# An antibody Fv against a Corallococcus WGR domain

The binder covered a face of a WGR domain-containing protein from Corallococcus, a surface built mostly of β-strands and bordered by loops and helical residues. Aromatic and aliphatic side chains lay there among charged ones. All structures and binding outcomes described here were computed, and none was measured.

Target sequence: MSHFLANEALRSVVLYHPKPTEGWRYAVYTRKGGILDGRLLDSTPSTSFDEAQARMEQKLVELFGRPSTLRWEETSPGWWTGEALDGEA

Starting Fv: VH: QVQLVQSGAEMKKPGSSVKVSCKASGGTFSTIVFDWVRQAPGQGLEWMGGIDPEYDYTKYAEKFQGRLTITADRATNTAYMELSSLRFEDTAIYYCARLEYDLRHPRQFDYWGQGTLVTVSS VL: DIVMTQSPLSLPVTPGEPASISCRSNQSRIGDSDINNINWYLQRPGQSPQVLIYFADIRAPGVPDRFSGSGSGTDFTLKISRVEAEDVGVYYCMQRLGTVATFGPGTKVDIK

Here is the predicted structure of the unmutated complex.
């Protein structure tokens, strides 16, 4: 299993619906200015945030090789930001 | 509104160094990642590297590793790049650009400075 | 390293007609085959670049809706539904994959 971002530190992740007819997308931001975005495969417009969040957190473990502690906030309708708490020094 | 203002044009000899500044106004420096992108005459855009001033972390494109240094001064909201061991092919316009974290919308390179021409000639 | 290509490199256009620019990355996504890591920029003559499209198909604020982006994986397209005189300049795609950003070579759009 590849940990593409293993040498990076998570800053935040955005989970969002770009259109009412699409499932969830994500954008991962790292503290070193890395950006990686994609889609949560098999999500639909009706997939709940709780399910999308759980899938996103699993993907973050795959990307970084370790769990992250996030504080999630809906910043506008259908747009959620998870800020990393494990970066607190 | 964030505005990025860069230092003026430079004339340099091969083997010397150049330091270019990029001052941000508006916004907060701690939520801003600065990147440097250059453009040689008649050529396209080339990403050089960037800095996150909040965590004092820098990143460099592999071809510039060893001769590019990017720094920031949080007190003045200013980022700097210094390129050493200048060659003729380093003649270019050097842009600073920044990513503003938008908790509602992912973004990158949404503000650009006016560019700084660096000419390397003997 | 990511290698980005664009086609065409030069695109003469007639105002009022559509235009289409292609961008291709030589890199497959690692562990996620559905990538949208392509931004599009316009650099008008004598100006700094400005963003048009984020993440393949999200139009930046204030960008006219005649601009649209599409694509996924390694192949992406910018379309202008009806070209206007102000649309001349060089269009760049850019892909960021982790910390590394790579621009395409640019497509110069000129009025015929």
């Amino acid at each position: 299993m590849s940990h593409f971002l293993a040498n990076e530190a998570l800053r935040s992740v955005v989970l969002y619906h770009p259109k009412p007819t699409e499932g969830w997308r994500y954008a991962v931001y790292t503290r070193k200015g890395g950006i990686l975005d994609g889609r949560l495969l098999d999500s639909t417009p009706s997939t709940s945030f709780d399910e999308a969040q759980a899938r996103m957190e699993q993907k973050l473990v795959e990307l970084f090789g370790r769990p992250s502690t996030l504080r999630w906030e809906e910043t506008s309708p259908g747009w959620w930001t998870g800020e990393a708490l494990d970066g607190e020094a | 509104q964030v505005q990025l203002v860069q230092s003026g044009a430079e004339m340099k000899k091969p083997g010397s160094s150049v330091k270019v500044s990029c001052k941000a106004s508006g916004g907060t420096f701690s939520t801003i990642v600065f990147d440097w992108v250059r453009q040689a005459p008649g050529q396209g855009l080339e990403w050089m590297g960037g800095i996150d001033p909040e965590y004092d972390y820098t990143k460099y494109a592999e071809k510039f590793q060893g001769r590019l240094t990017i720094t920031a001064d949080r007190a003045t909201n200013t980022a700097y790049m210094e390129l050493s061991s200048l060659r003729f092919e380093d003649t270019a316009i050097y842009y600073c650009a920044r990513l503003e974290y938008d908790l509602r919308h992912p973004r990158q390179f949404d503000y650009w400075g006016q560019g700084t021409l660096v000419t390397v000639s003997s | 390293d990511i290698v980005m290509t664009q086609s065409p490199l030069s695109l003469p256009v007639t105002p009022g007609e559509p235009a289409s620019i292609s961008c291709r990355s030589n890199q497959s996504r690692i562990g996620d085959s559905d990538i949208n890591n392509i931004n599009w920029y316009l650099q008008r003559p004598g100006q700094s670049p400005q963003v048009l499209i984020y993440f393949a198909d999200i139009r930046a604020p204030g960008v006219p809706d005649r601009f649209s982006g599409s694509g996924s994986g390694t192949d992406f397209t910018l379309k202008i539904s009806r070209v206007e005189a102000e649309d001349v300049g060089v269009y760049y795609c850019m892909q960021r994959l982790g910390t590394v950003a790579t621009f395409g070579p640019g497509t110069k759009v000129d009025i015929k």

Binder residues are marked HC (heavy chain) or LC (light chain) and numbered sequentially along each chain, without an antibody numbering scheme. Unmarked contact partners belong to the target. Each variant was made from, and compared with, the best design so far.

## 1. LC G98L

The edit LC G98L, in CDR-L3, was predicted to be beneficial. The glycine had offered only a backbone hydrogen bond to target I35. Leucine kept that bond and added contacts with F4, L5 and G34, probably covering nonpolar surface that glycine could not reach. Elsewhere, HC R104 gained a salt bridge to E73. The variant became the best design so far.

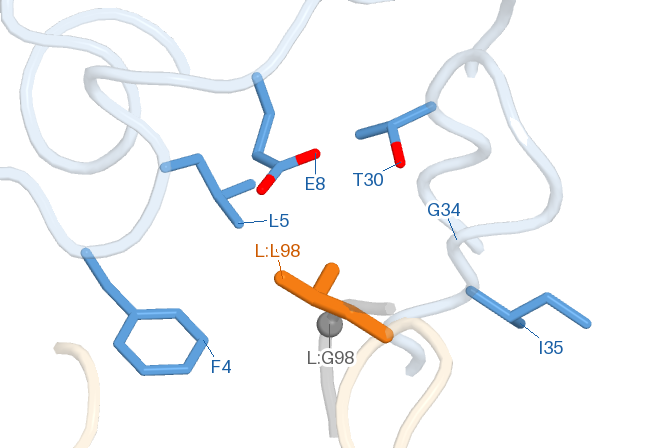
LC G98L near target F4, L5, G34 and I35, with the old side chain in gray, the new one in orange and target residues in blue. In every panel, a dashed line is a polar contact in that particular model; the text follows the consensus of the predictions, so the two can differ.

## 2. LC D34L/D57Q

LC D34L/D57Q was predicted to be strongly deleterious. In CDR-L1, LC D34 had made a backbone hydrogen bond with target R39 and rested against L41, whereas leucine met L36. In CDR-L2, glutamine removed a like-charge approach to E22 but exchanged salt bridges to R25 and R39 for a hydrogen bond to R25. HC CDR-H3 contacts with Y16, A27 and W79 also disappeared. Removing two acids near arginines may have been costly, though their shares could not be separated.

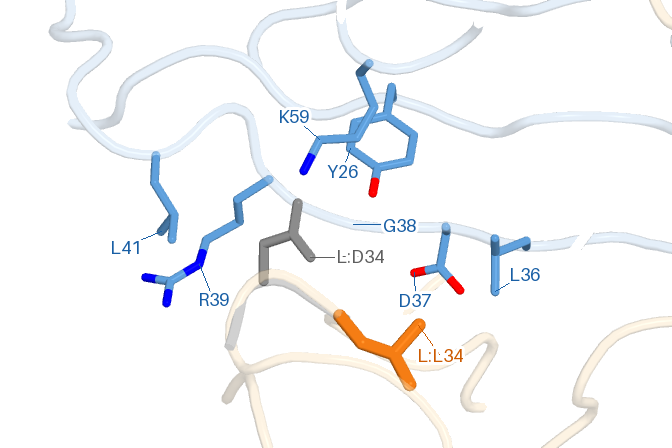
LC D34L with target L36, R39, L41 and nearby residues.

## 3. HC Y55G/LC I35D

For HC Y55G/LC I35D, the prediction was deleterious. Glycine gave up the CDR-H2 tyrosine's contacts with target R31 and K32. LC I35 had only grazed L36, D37 and G38, and its replacement formed a salt bridge with R39. However, LC D34 lost its backbone bond to that arginine, and CDR-H3 lost contacts with A27 and W79. The new charge pair apparently did not repay these losses.

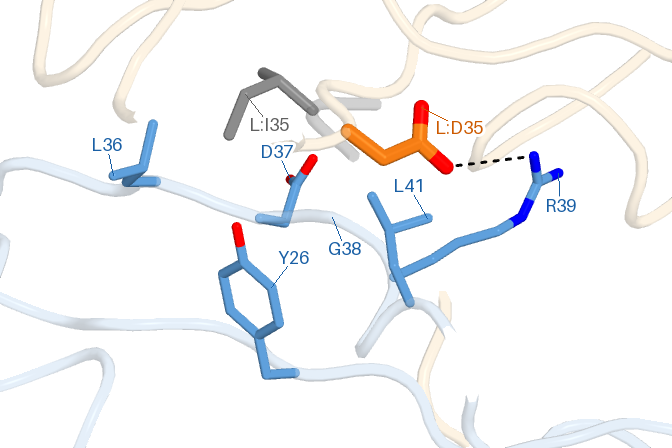
LC I35D beside the target stretch from L36 to R39.

## 4. HC Y55N

HC Y55N was predicted to be neutral. In place of the ring lying against target R31 and K32, asparagine made a hydrogen bond to the R31 backbone. A small polar group thus seemed able to substitute for aromatic packing here. The best design so far kept its tyrosine.

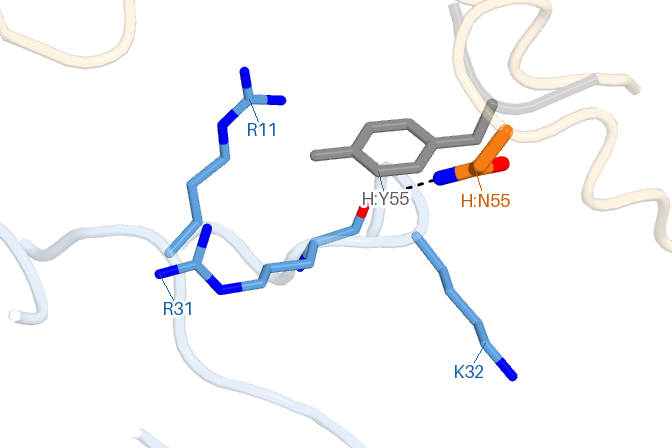
HC Y55N next to target R11, R31 and K32.

## 5. HC R107I/LC I58F

The pair HC R107I/LC I58F also gave a neutral prediction. Neither residue at HC 107, in CDR-H3, engaged the target consistently. In CDR-L2, isoleucine had merely brushed R25, while phenylalanine reached Y16, P18 and W79. HC P106 meanwhile lost contact with A27. Gains and losses may have cancelled, and neither edit was kept.

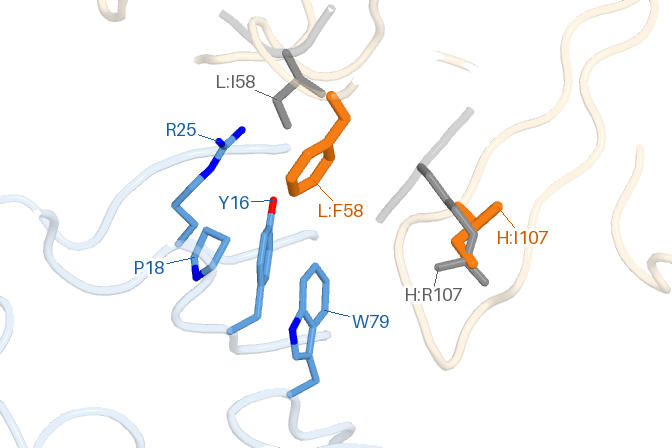
LC I58F and HC R107I, with target Y16, P18, R25 and W79.

## 6. HC Y57Q

The CDR-H2 edit HC Y57Q was predicted to be deleterious. Both tyrosine and glutamine lay against target K32, and HC D52 even gained a salt bridge to R11, so the contacts alone did not explain the result. A flat ring may cover a lysine side chain better than a flexible amide does.

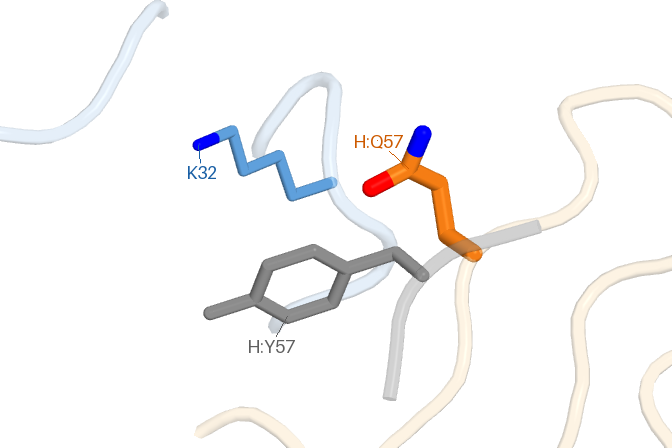
HC Y57Q alongside target K32.

## 7. HC L103V/LC N37F

A deleterious effect was predicted for HC L103V/LC N37F. The shorter valine in CDR-H3 still touched target Y29. In CDR-L1, asparagine had hydrogen-bonded to the D37 backbone, which a phenylalanine side chain cannot do, and the ring settled against I35. The LC D34 backbone bond and CDR-H3 contacts with A27 and W79 were lost too. Losing the polar anchor was a plausible cause, but valine could also have contributed.

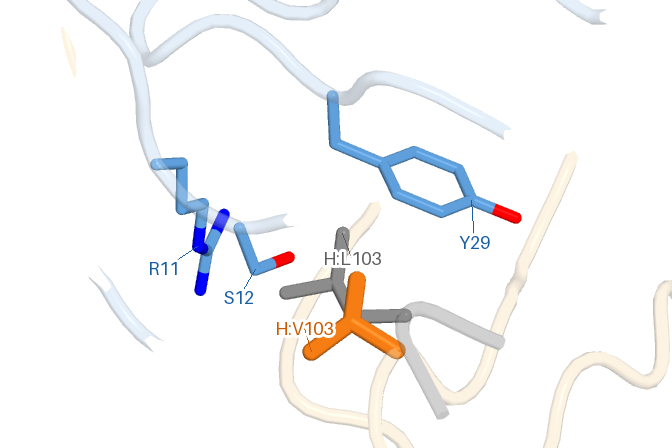
HC L103V near target R11, S12 and Y29.

## 8. HC P106E

HC P106E was predicted to be deleterious. This CDR-H3 proline had nestled among target V14, Y16, A27 and W79, whereas glutamate made only a hydrogen bond to S76. HC H105 also parted from W79, and HC R104 from E73. The nonpolar patch probably suited a compact ring better than a carboxylate, which is costly to strip of water.

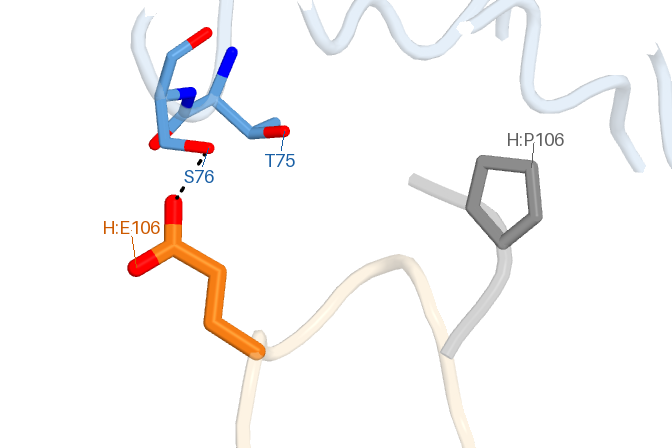
HC P106E with target T75 and S76, the old binder laid onto the new pose.

## 9. HC D52N/LC T99Y

Together, HC D52N/LC T99Y were predicted to be beneficial. In CDR-H2, the aspartate had touched target K32 and bonded to the G33 backbone, while asparagine bonded to the K32 backbone. In CDR-L3, threonine had contacted only G33. Tyrosine spread across E8, K32, G33 and G34 and hydrogen-bonded to E8 and T30. Its combination of ring and hydroxyl seemed well matched to this partly polar surface, although neither edit was tested alone. Both were carried forward.

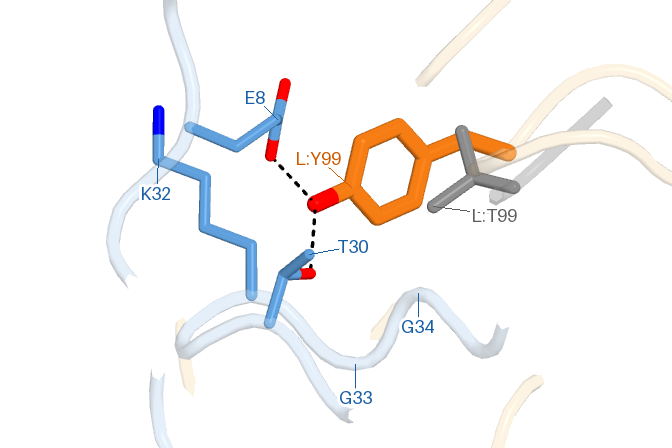
LC T99Y among target E8, T30, K32, G33 and G34.

## 10. LC D34F/L98F

The prediction for LC D34F/L98F was deleterious. At LC 34, phenylalanine lost the backbone bond to target R39 and the contact with L41, and only skimmed D37 and G38. At LC 98, the ring kept L5 and added E8, T30, G34 and a backbone bond to I35, but left F4. As in variant 2, a hydrophobic replacement for LC D34 accompanied a decline, with a second edit again obscuring the cause.

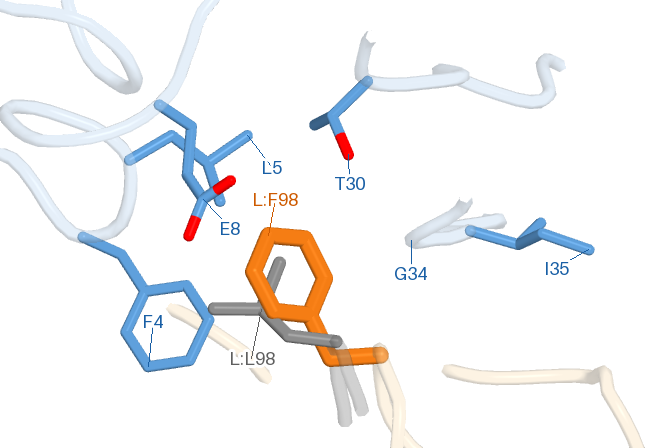
LC L98F with target F4, L5, E8, T30, G34 and I35.

## 11. LC S33V/D57N

LC S33V/D57N was predicted to be neutral and was not retained. The CDR-L1 serine had scarcely reached target L41, whereas valine contacted L36 and L63. Asparagine at LC 57 gave up the salt bridges to R25 and R39, but hydrogen-bonded to R25 and to E22, formerly a like-charged neighbor. The charge at LC 57 therefore appeared dispensable in this combination.

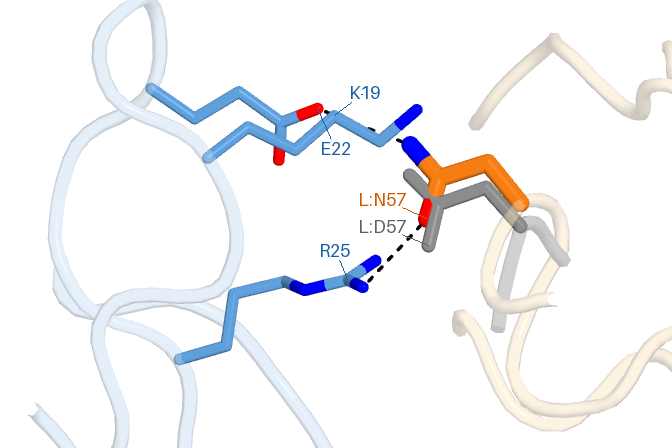
LC D57N near target K19, E22 and R25, the old binder laid onto the new pose.

## 12. LC S33I

On its own, LC S33I was neutral in the prediction. A glancing contact with target L41 gave way to equally marginal ones with Y26 and L63, and LC D32 lost its salt bridge to K59. Extra nonpolar bulk seemed to earn little at this edge of the interface, and serine stayed.

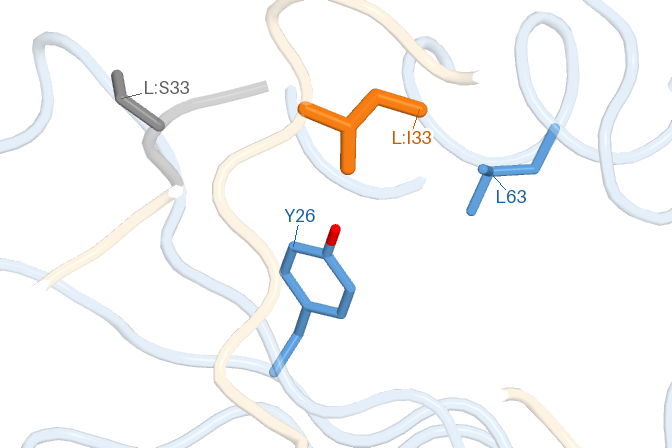
LC S33I with target Y26 and L63, the old binder laid onto the new pose.

## 13. HC T31I/LC I58F

HC T31I/LC I58F was predicted to be beneficial. The CDR-H1 threonine had hardly met target R11, while isoleucine lay against Y29 and G33. Phenylalanine at LC 58 turned slight contacts with Y16 and R25 into fuller packing. Both edits plausibly filled loosely covered areas. Because LC I58F had been part of a neutral pair in variant 5, it could not be given the credit alone. This variant became the best design so far.

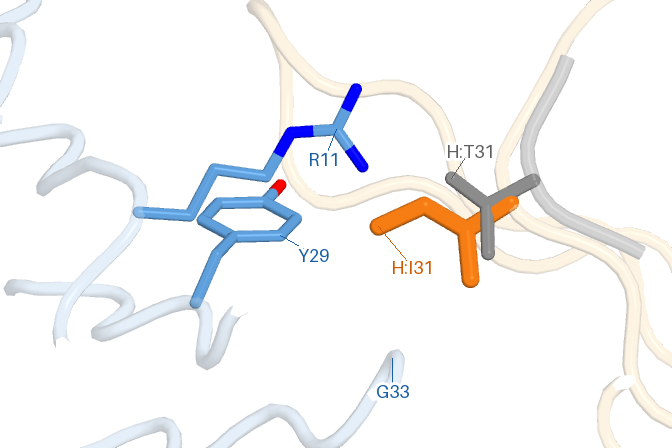
HC T31I near target R11, Y29 and G33.

## 14. LC F58V

The edit LC F58V was predicted to be deleterious. Valine lost target Y16 and remained only at the fringe of R25. This single change suggested that the ring did contribute in this background, probably by spanning a gap to the tyrosine and arginine that a short branched side chain could not.

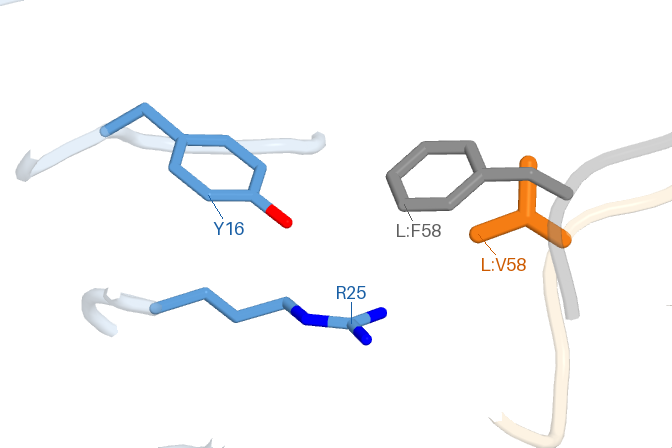
LC F58V opposite target Y16 and R25.

## 15. HC Y101K/P106E

Two CDR-H3 edits, HC Y101K/P106E, were jointly predicted to be deleterious. Lysine kept the tyrosine's contact with target I35 and added Y29. This time glutamate stayed against Y16, A27 and W79 and hydrogen-bonded to Y29, but it lost V14. HC I31 also came away from Y29 and G33. Placing charges on largely nonpolar surface was a likely cost, consistent with variant 8.

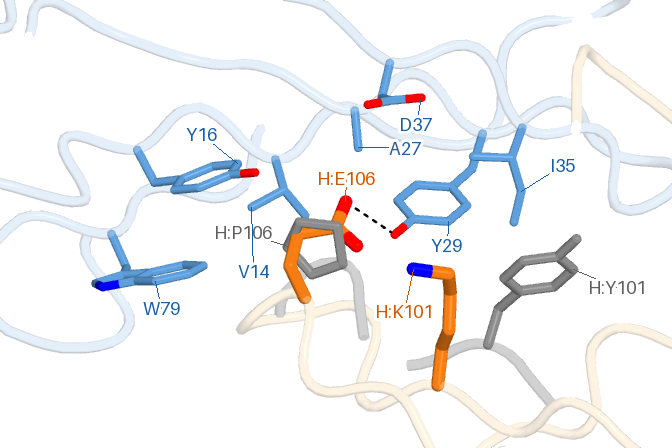
HC P106E and HC Y101K with target V14, Y16, A27, Y29, I35, D37 and W79.

## 16. HC L103P

For HC L103P, a deleterious outcome was predicted. Leucine had touched target R11 and Y29, and proline retained only Y29. Despite some gains elsewhere, HC H105 lost its hydrogen bond to S76, HC P106 its contact with A27, and LC N36 a hydrogen bond to D37. Proline's shorter reach and constrained backbone may have unsettled CDR-H3.

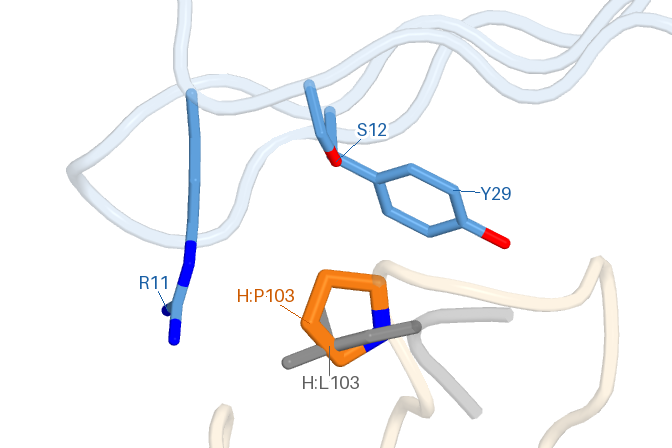
HC L103P beside target R11, S12 and Y29.

## The final design and the target's preferences

The best design overall was variant 13, carrying HC T31I/D52N and LC I58F/G98L/T99Y. It was predicted to bind far better than the starting Fv, and its interface was modelled with confidence.

Final Fv: VH: QVQLVQSGAEMKKPGSSVKVSCKASGGTFSIIVFDWVRQAPGQGLEWMGGINPEYDYTKYAEKFQGRLTITADRATNTAYMELSSLRFEDTAIYYCARLEYDLRHPRQFDYWGQGTLVTVSS VL: DIVMTQSPLSLPVTPGEPASISCRSNQSRIGDSDINNINWYLQRPGQSPQVLIYFADFRAPGVPDRFSGSGSGTDFTLKISRVEAEDVGVYYCMQRLLYVATFGPGTKVDIK

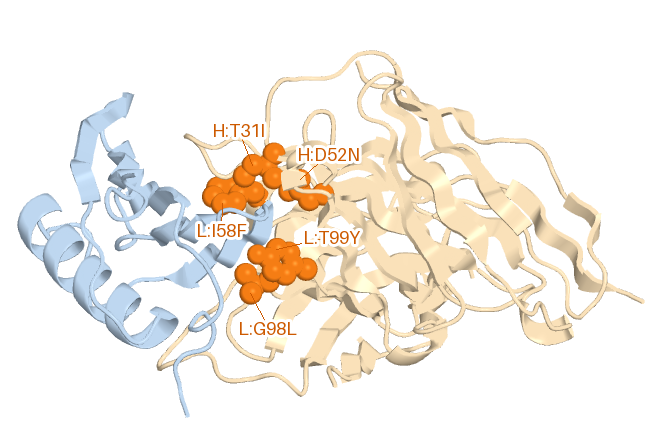
The final complex, with the target in pale blue, the binder in pale orange and side chains that differ from the start as orange spheres.

The predictions favored nonpolar coverage of the target's exposed hydrophobic patches: proline at HC 106 against V14, Y16, A27 and W79, leucine at HC 103 against Y29 and R11, and leucine at LC 98 against F4 and L5. They favored aromatic rings at HC 57, beside K32, and at LC 58, beside Y16 and R25. Isoleucine at HC 31, asparagine at HC 52 and a hydrogen-bonding tyrosine at LC 99 were supported only as members of pairs.

Along the target strand from I35 to R39, the predictions favored keeping the hydrogen bonds of LC D34 and LC N37, although that evidence also came from paired edits. HC 55, LC 33 and LC 57 tolerated some substitutions without gain. The changes to avoid were glutamate at HC 106, proline at HC 103, loss of the rings at HC 57 or LC 58 and, less certainly, hydrophobic replacements for the polar anchors of CDR-L1.